# Fitting a helical minibinder to a ferredoxin

How do you grip a surface where greasy side chains sit among negative charges? A binder has to cover the nonpolar parts without leaving nearby carboxylates and backbone groups short of partners. That is the problem at this site on a ferredoxin from Planctomycetota.

Target sequence: MAYYINADCIGCTICAKKCPVPCIWSNAVGQVAKPKEMHVIDPTLCIDCGVCATYCPVDCIQDETGIIRPKIEAKKRPVAIVHEDNCTGCEWCVDICPFNCLEMVEKESVDGEFFKIARDVRTKDCVACKLCEEVCVQKEAITIKWPDGEYCEEVGVPCTLENPNR

Starting binder, 82 residues: GGPSRSEVRRIAERYVREELPEEVREFMRENPYLIPLKYFVMDKIDRFMRENGISESLRFFLDRIIYRTLNRTYRREYRRRQ

The binder's second and third helices lie across the target's W92 and V137, with the acidic E91, D95 and E134 close by. Every structure and binding effect here is computed, and none is measured. Each trial makes a mutation in the working design, meaning the best binder so far, and is compared with it.

## Trial 1: Y67L

Q: The binder's Y67, on helix 3, rests against target residues C90, W92 and V137. What happens with leucine?

A: The predicted gain is large, and Y67L enters the working design. Leucine keeps W92 and V137 and trades C90 for T88. A compact, branched side chain may settle more easily into this mostly nonpolar patch, though contacts also change elsewhere.

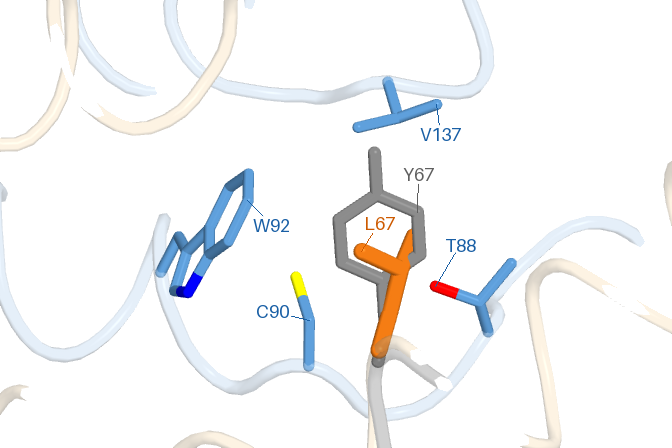
Y67L beside target T88, C90, W92 and V137, with the old side chain gray, the new one orange and target residues blue. Throughout, dashed lines are the polar contacts of just the one model drawn; the text goes by what most predictions agree on, which may be fewer bonds.

## Trial 2: R75Y

Q: Farther along helix 3, R75 forms salt bridges with the target's E91 and D95. How does tyrosine compare?

A: It brings a large predicted loss. Tyrosine hydrogen-bonds to D95 but gives up E91, and the binder's Y74 and Y78 lose their hydrogen bonds to the target. A neutral ring is probably a poor substitute for a positive charge between two acids.

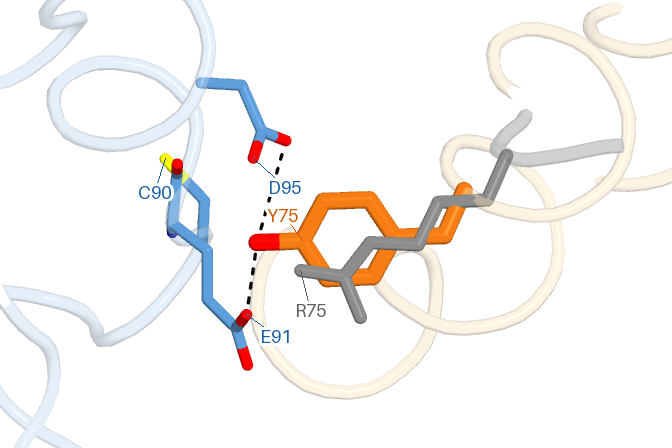
R75Y with target C90, E91 and D95.

## Trial 3: L67F

Q: L67 now touches the target's T88, W92 and V137. What does phenylalanine do here?

A: The predicted effect is strongly negative. The ring reaches C90, W92 and V137, as tyrosine did, while the binder's V41 and M42 lose their target contacts. Its bulk may hold helix 2 away in this design.

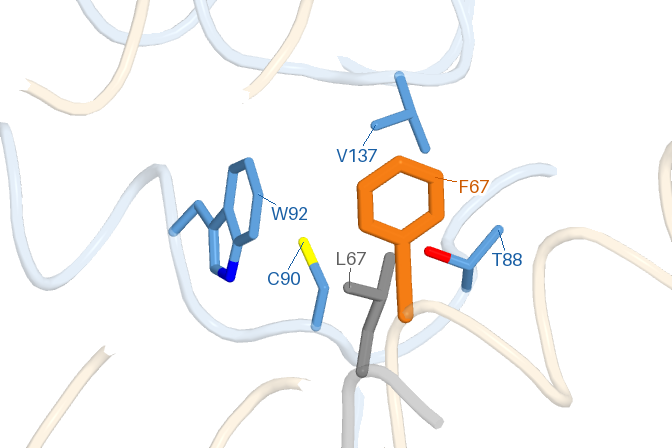
L67F among target T88, C90, W92 and V137.

## Trial 4: P21A

Q: The binder's P21, in helix 1, has no steady contact with the target. What comes of alanine?

A: A predicted gain, so P21A joins Y67L in the working design. Alanine makes no steady contact either, but the binder's N71 gains a hydrogen bond to the target's C90 backbone, and some other contacts disappear. Alanine suits helices better than proline, so the benefit may come through the binder's fold.

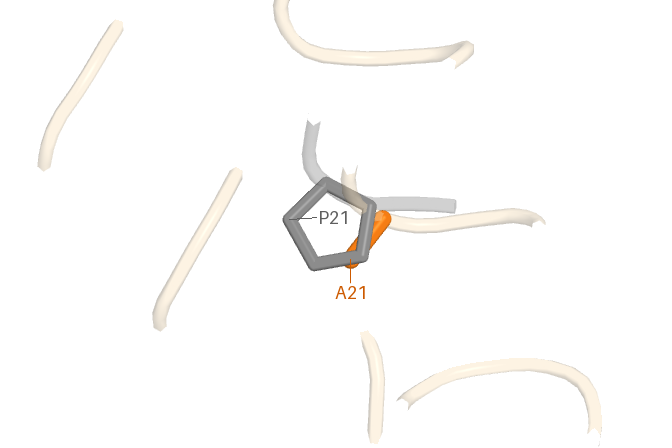
P21A, with no target residue close enough to draw.

## Trial 5: Y74Q

Q: Y74, on helix 3, lies against the target's W92 and D95 and hydrogen-bonds to D95. What if it becomes glutamine?

A: The result is a large predicted loss. Glutamine finds no lasting partner, and the binder shifts. Although an amide can donate hydrogen bonds, it probably lacks the reach and broad face of tyrosine.

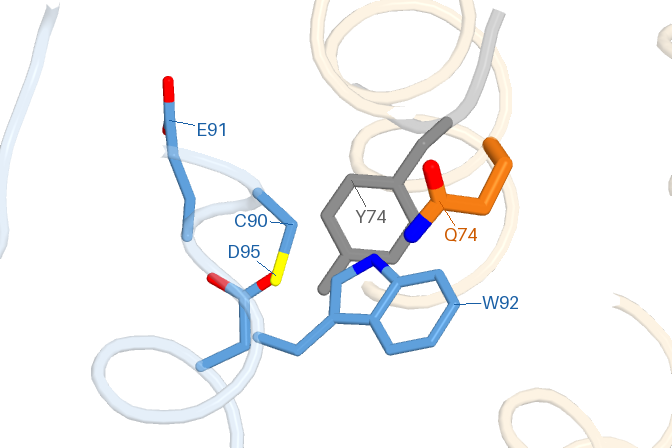
Y74Q near target C90, E91, W92 and D95.

## Trial 6: Y33F

Q: Y33 sits in a binder loop, without a consistent target contact. What follows from removing its hydroxyl?

A: The predicted effect is large and negative. Phenylalanine also stays off the target, yet the binder moves and N71 loses its bond to the target's C90. Contacts at position 33 do not explain this.

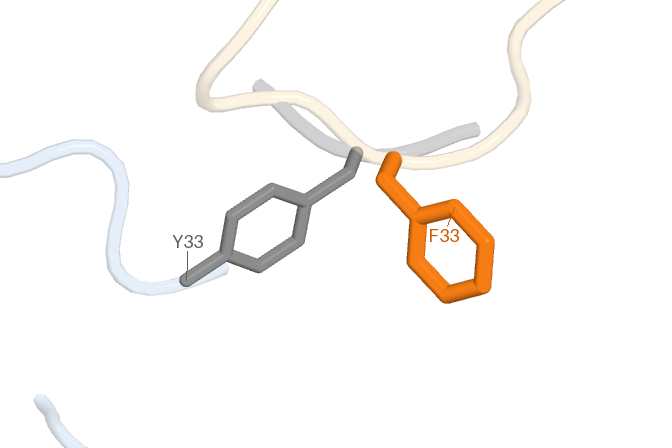
Y33F, with no target residue within drawing range.

## Trial 7: L67F

Q: With P21A in place, L67 touches the target's T88, C90, W92 and V137. How does phenylalanine fare in this background?

A: Predicted binding is about unchanged, and leucine stays. The ring keeps all four partners, while small rearrangements add contacts elsewhere and remove N71's bond to the target's C90. The cost of a ring here seems to depend on the rest of the binder.

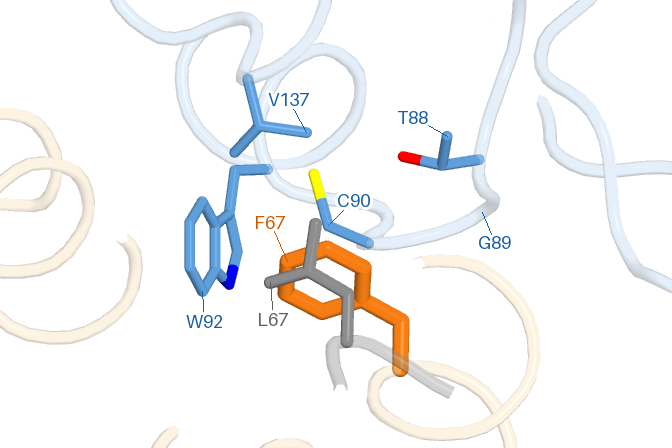
L67F with target T88, G89, C90, W92 and V137.

## Trial 8: R64V

Q: R64, on helix 3, only grazes the target's T88. What is the effect of valine?

A: There is a large predicted loss. The binder adopts a different pose, with valine against the target's I47 and L131. Arginine's slight contact does not account for this, though its charge may suit the acidic surroundings.

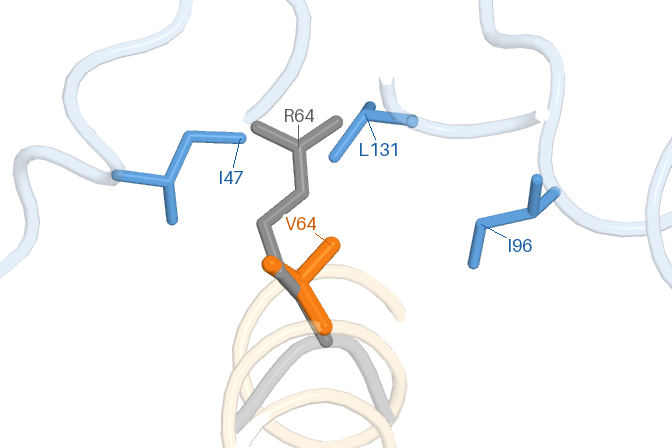
R64V with target I47, I96 and L131.

## Trial 9: Y74F

Q: Binder Y74 meets target W92 and D95, with a hydrogen bond to the latter. What happens when only its hydroxyl goes?

A: The predicted effect is heavily negative. Phenylalanine holds neither partner, and the neighboring R75 loses its salt bridge to D95. The hydroxyl likely fixes the ring in place.

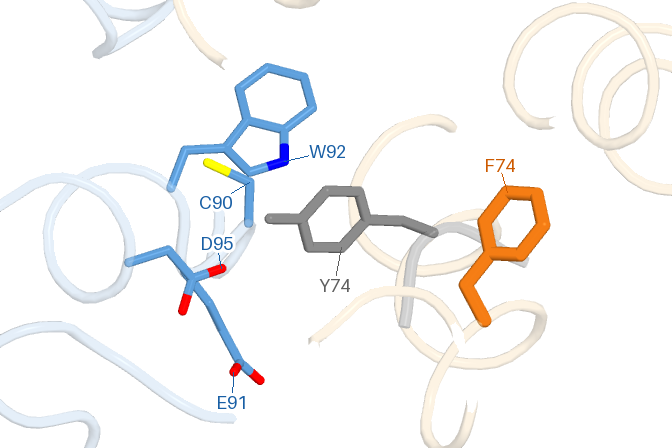
Y74F near target C90, E91, W92 and D95.

## Trial 10: D63W

Q: D63, on helix 3, hydrogen-bonds to the target's Q138. How does tryptophan do?

A: It gives a large predicted loss, with no reliable placement of the binder. Losing a polar partner for Q138 and adding a bulky ring could each contribute.

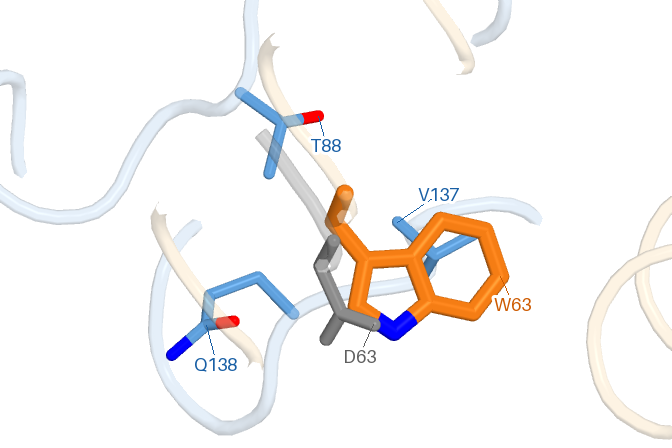
D63W with target T88, V137 and Q138.

## Trial 11: R64M

Q: Binder R64 just brushes target T88. What about methionine, which is long and flexible but uncharged?

A: The predicted loss is large, and the binding arrangement becomes uncertain. Together with valine, this suggests that arginine's charge or polarity matters more than its sparse contacts imply.

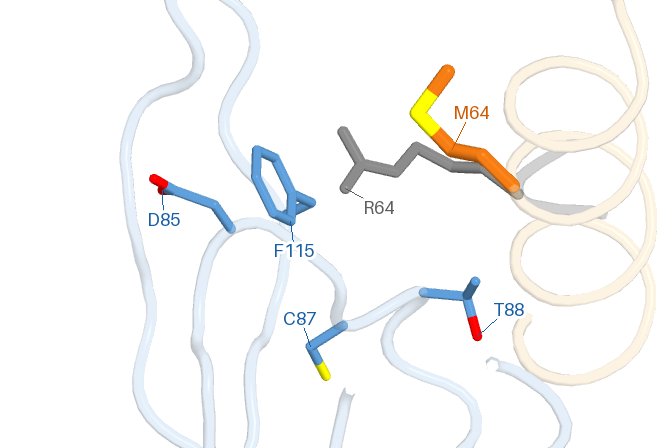
R64M laid onto the earlier pose, near target D85, C87, T88 and F115.

## Trial 12: Y78F

Q: Near the end of helix 3, Y78 leans on the target's D95 and hydrogen-bonds to its backbone. What does phenylalanine change?

A: The predicted effect is sharply negative. The new ring has no steady contact, and the binder's Y74 also lets go of W92 and D95. The hydroxyl plausibly pins down this end of the helix.

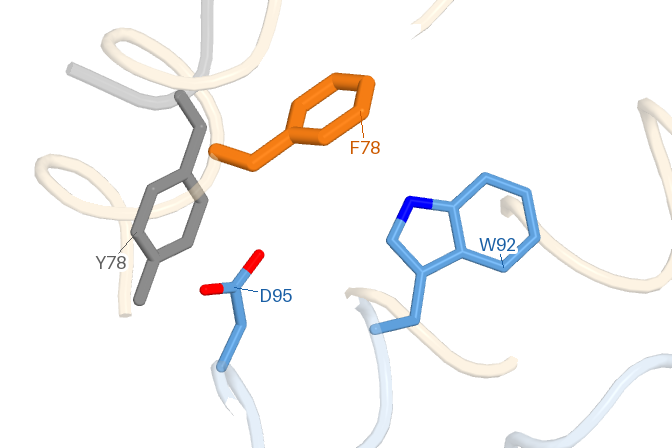
Y78F beside target W92 and D95.

## Trial 13: Y74K

Q: Binder Y74 covers target W92 and hydrogen-bonds to the acidic D95. How does a positively charged lysine compare?

A: A large loss is predicted. Lysine touches W92 and forms a salt bridge with D95, but the binder's R75 loses its own bridge to that acid. The two cations may compete. Across these substitutions, position 74 appears to need ring and hydroxyl together.

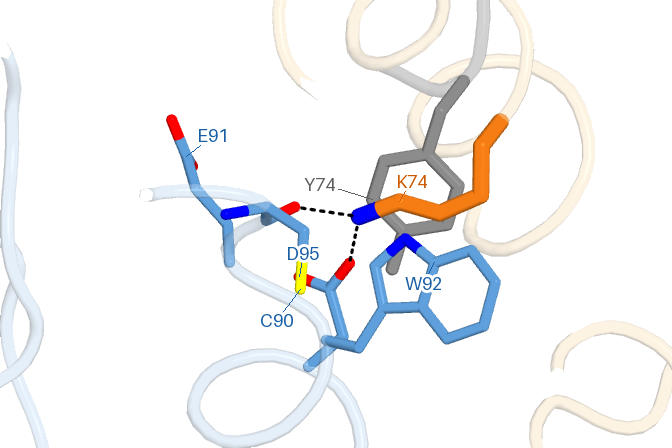
Y74K with target C90, E91, W92 and D95.

## Trial 14: I35E

Q: On helix 2, I35 nestles against the target's I96, E134 and V135. What happens with glutamate?

A: The mutation causes a large predicted loss and leaves no dependable model of the complex. In the earlier pose, a carboxylate would face two nonpolar side chains and another acid, probably an unfavorable setting.

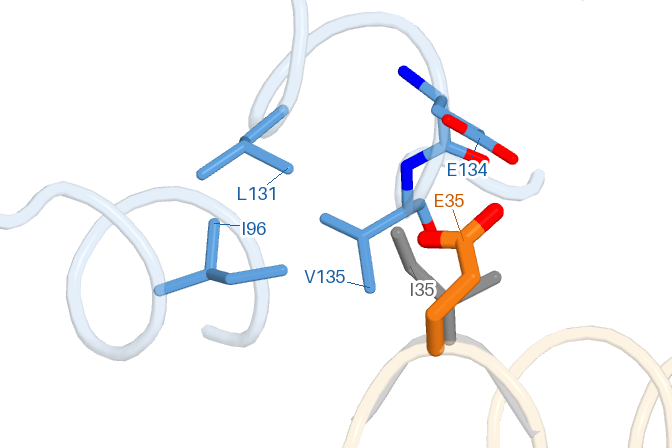
I35E laid onto the earlier pose, near target I96, L131, E134 and V135.

## Trial 15: F60T

Q: F60, on helix 3, lies over the target's N86 and Q138. What does threonine do?

A: The predicted effect is negative, though not dramatically so. Threonine loses N86 and scarcely reaches Q138. Even polar residues offer surface to pack against, and the smaller side chain likely covers too little.

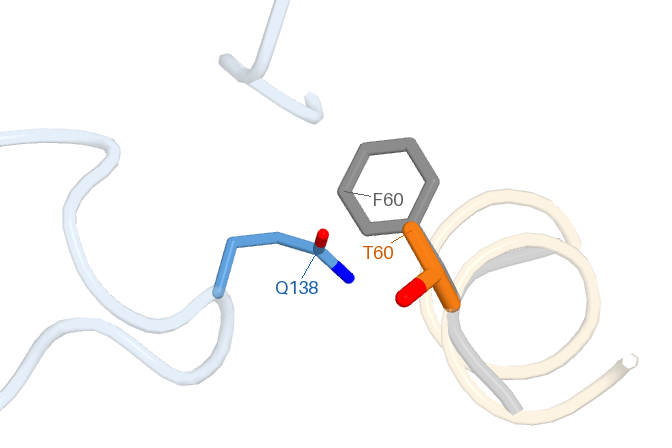
F60T beside target Q138.

## Trial 16: K38F

Q: K38, on helix 2, runs along the target's W92, V135, C136 and V137 and hydrogen-bonds to the backbone of E134 and C136. How does phenylalanine fare?

A: The predicted loss is large, and the binder's position is unresolved. Lysine supplies both a nonpolar stem and a tip that donates hydrogen bonds to backbone carbonyls. A ring cannot do that second job, which may explain the result.

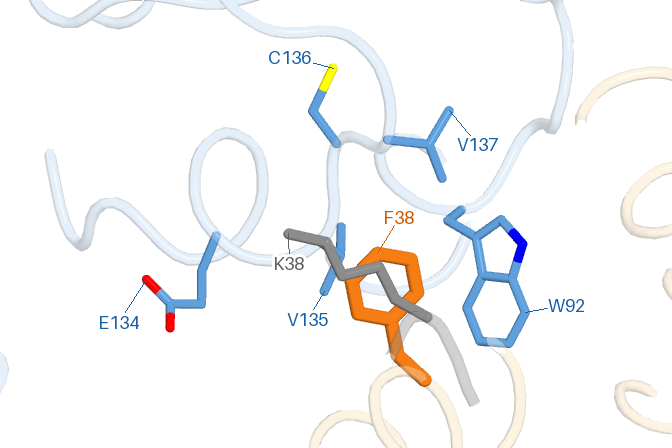
K38F with target W92, E134, V135, C136 and V137.

## The final design

The best design overall is P21A/Y67L, with a large predicted gain over the start and a confidently modelled interface.

Final sequence: GGPSRSEVRRIAERYVREELAEEVREFMRENPYLIPLKYFVMDKIDRFMRENGISESLRFFLDRIILRTLNRTYRREYRRRQ

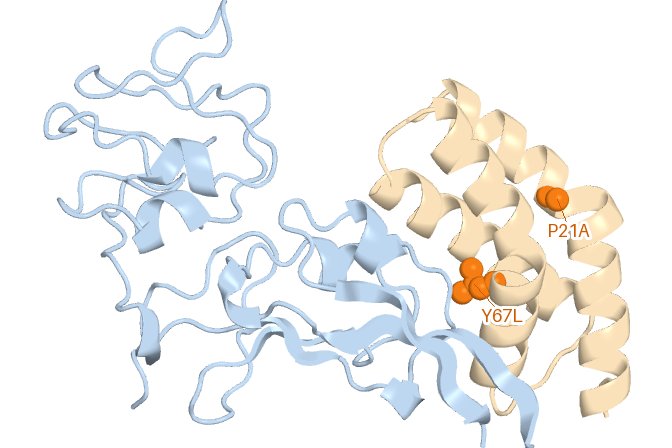
The final complex, with the target pale blue, the binder pale orange and the side chains changed by P21A/Y67L as orange spheres.

## What this target wants

The predictions favor a nonpolar center over the target's W92 and V137. Leucine suits binder position 67, where phenylalanine at best ties. The binder's L37, V41 and M42 add to this patch, though they were not varied. Beside it, the models prefer nonpolar I35 to an acid, and keep K38 for both packing and backbone hydrogen bonds.

Around the target's E91 and D95, they favor tyrosines at binder positions 74 and 78 and a positive R75. Toward the target's N86 and Q138, they prefer broad F60 and small, polar D63. Away from the interface, alanine is favored over proline at binder position 21.

The predictions argue against removing those tyrosine hydroxyls, putting rings in place of K38, D63 or R75, and making position 64 nonpolar. They also discourage treating a residue as free to change because it has few contacts, as the binder's Y33 and R64 show.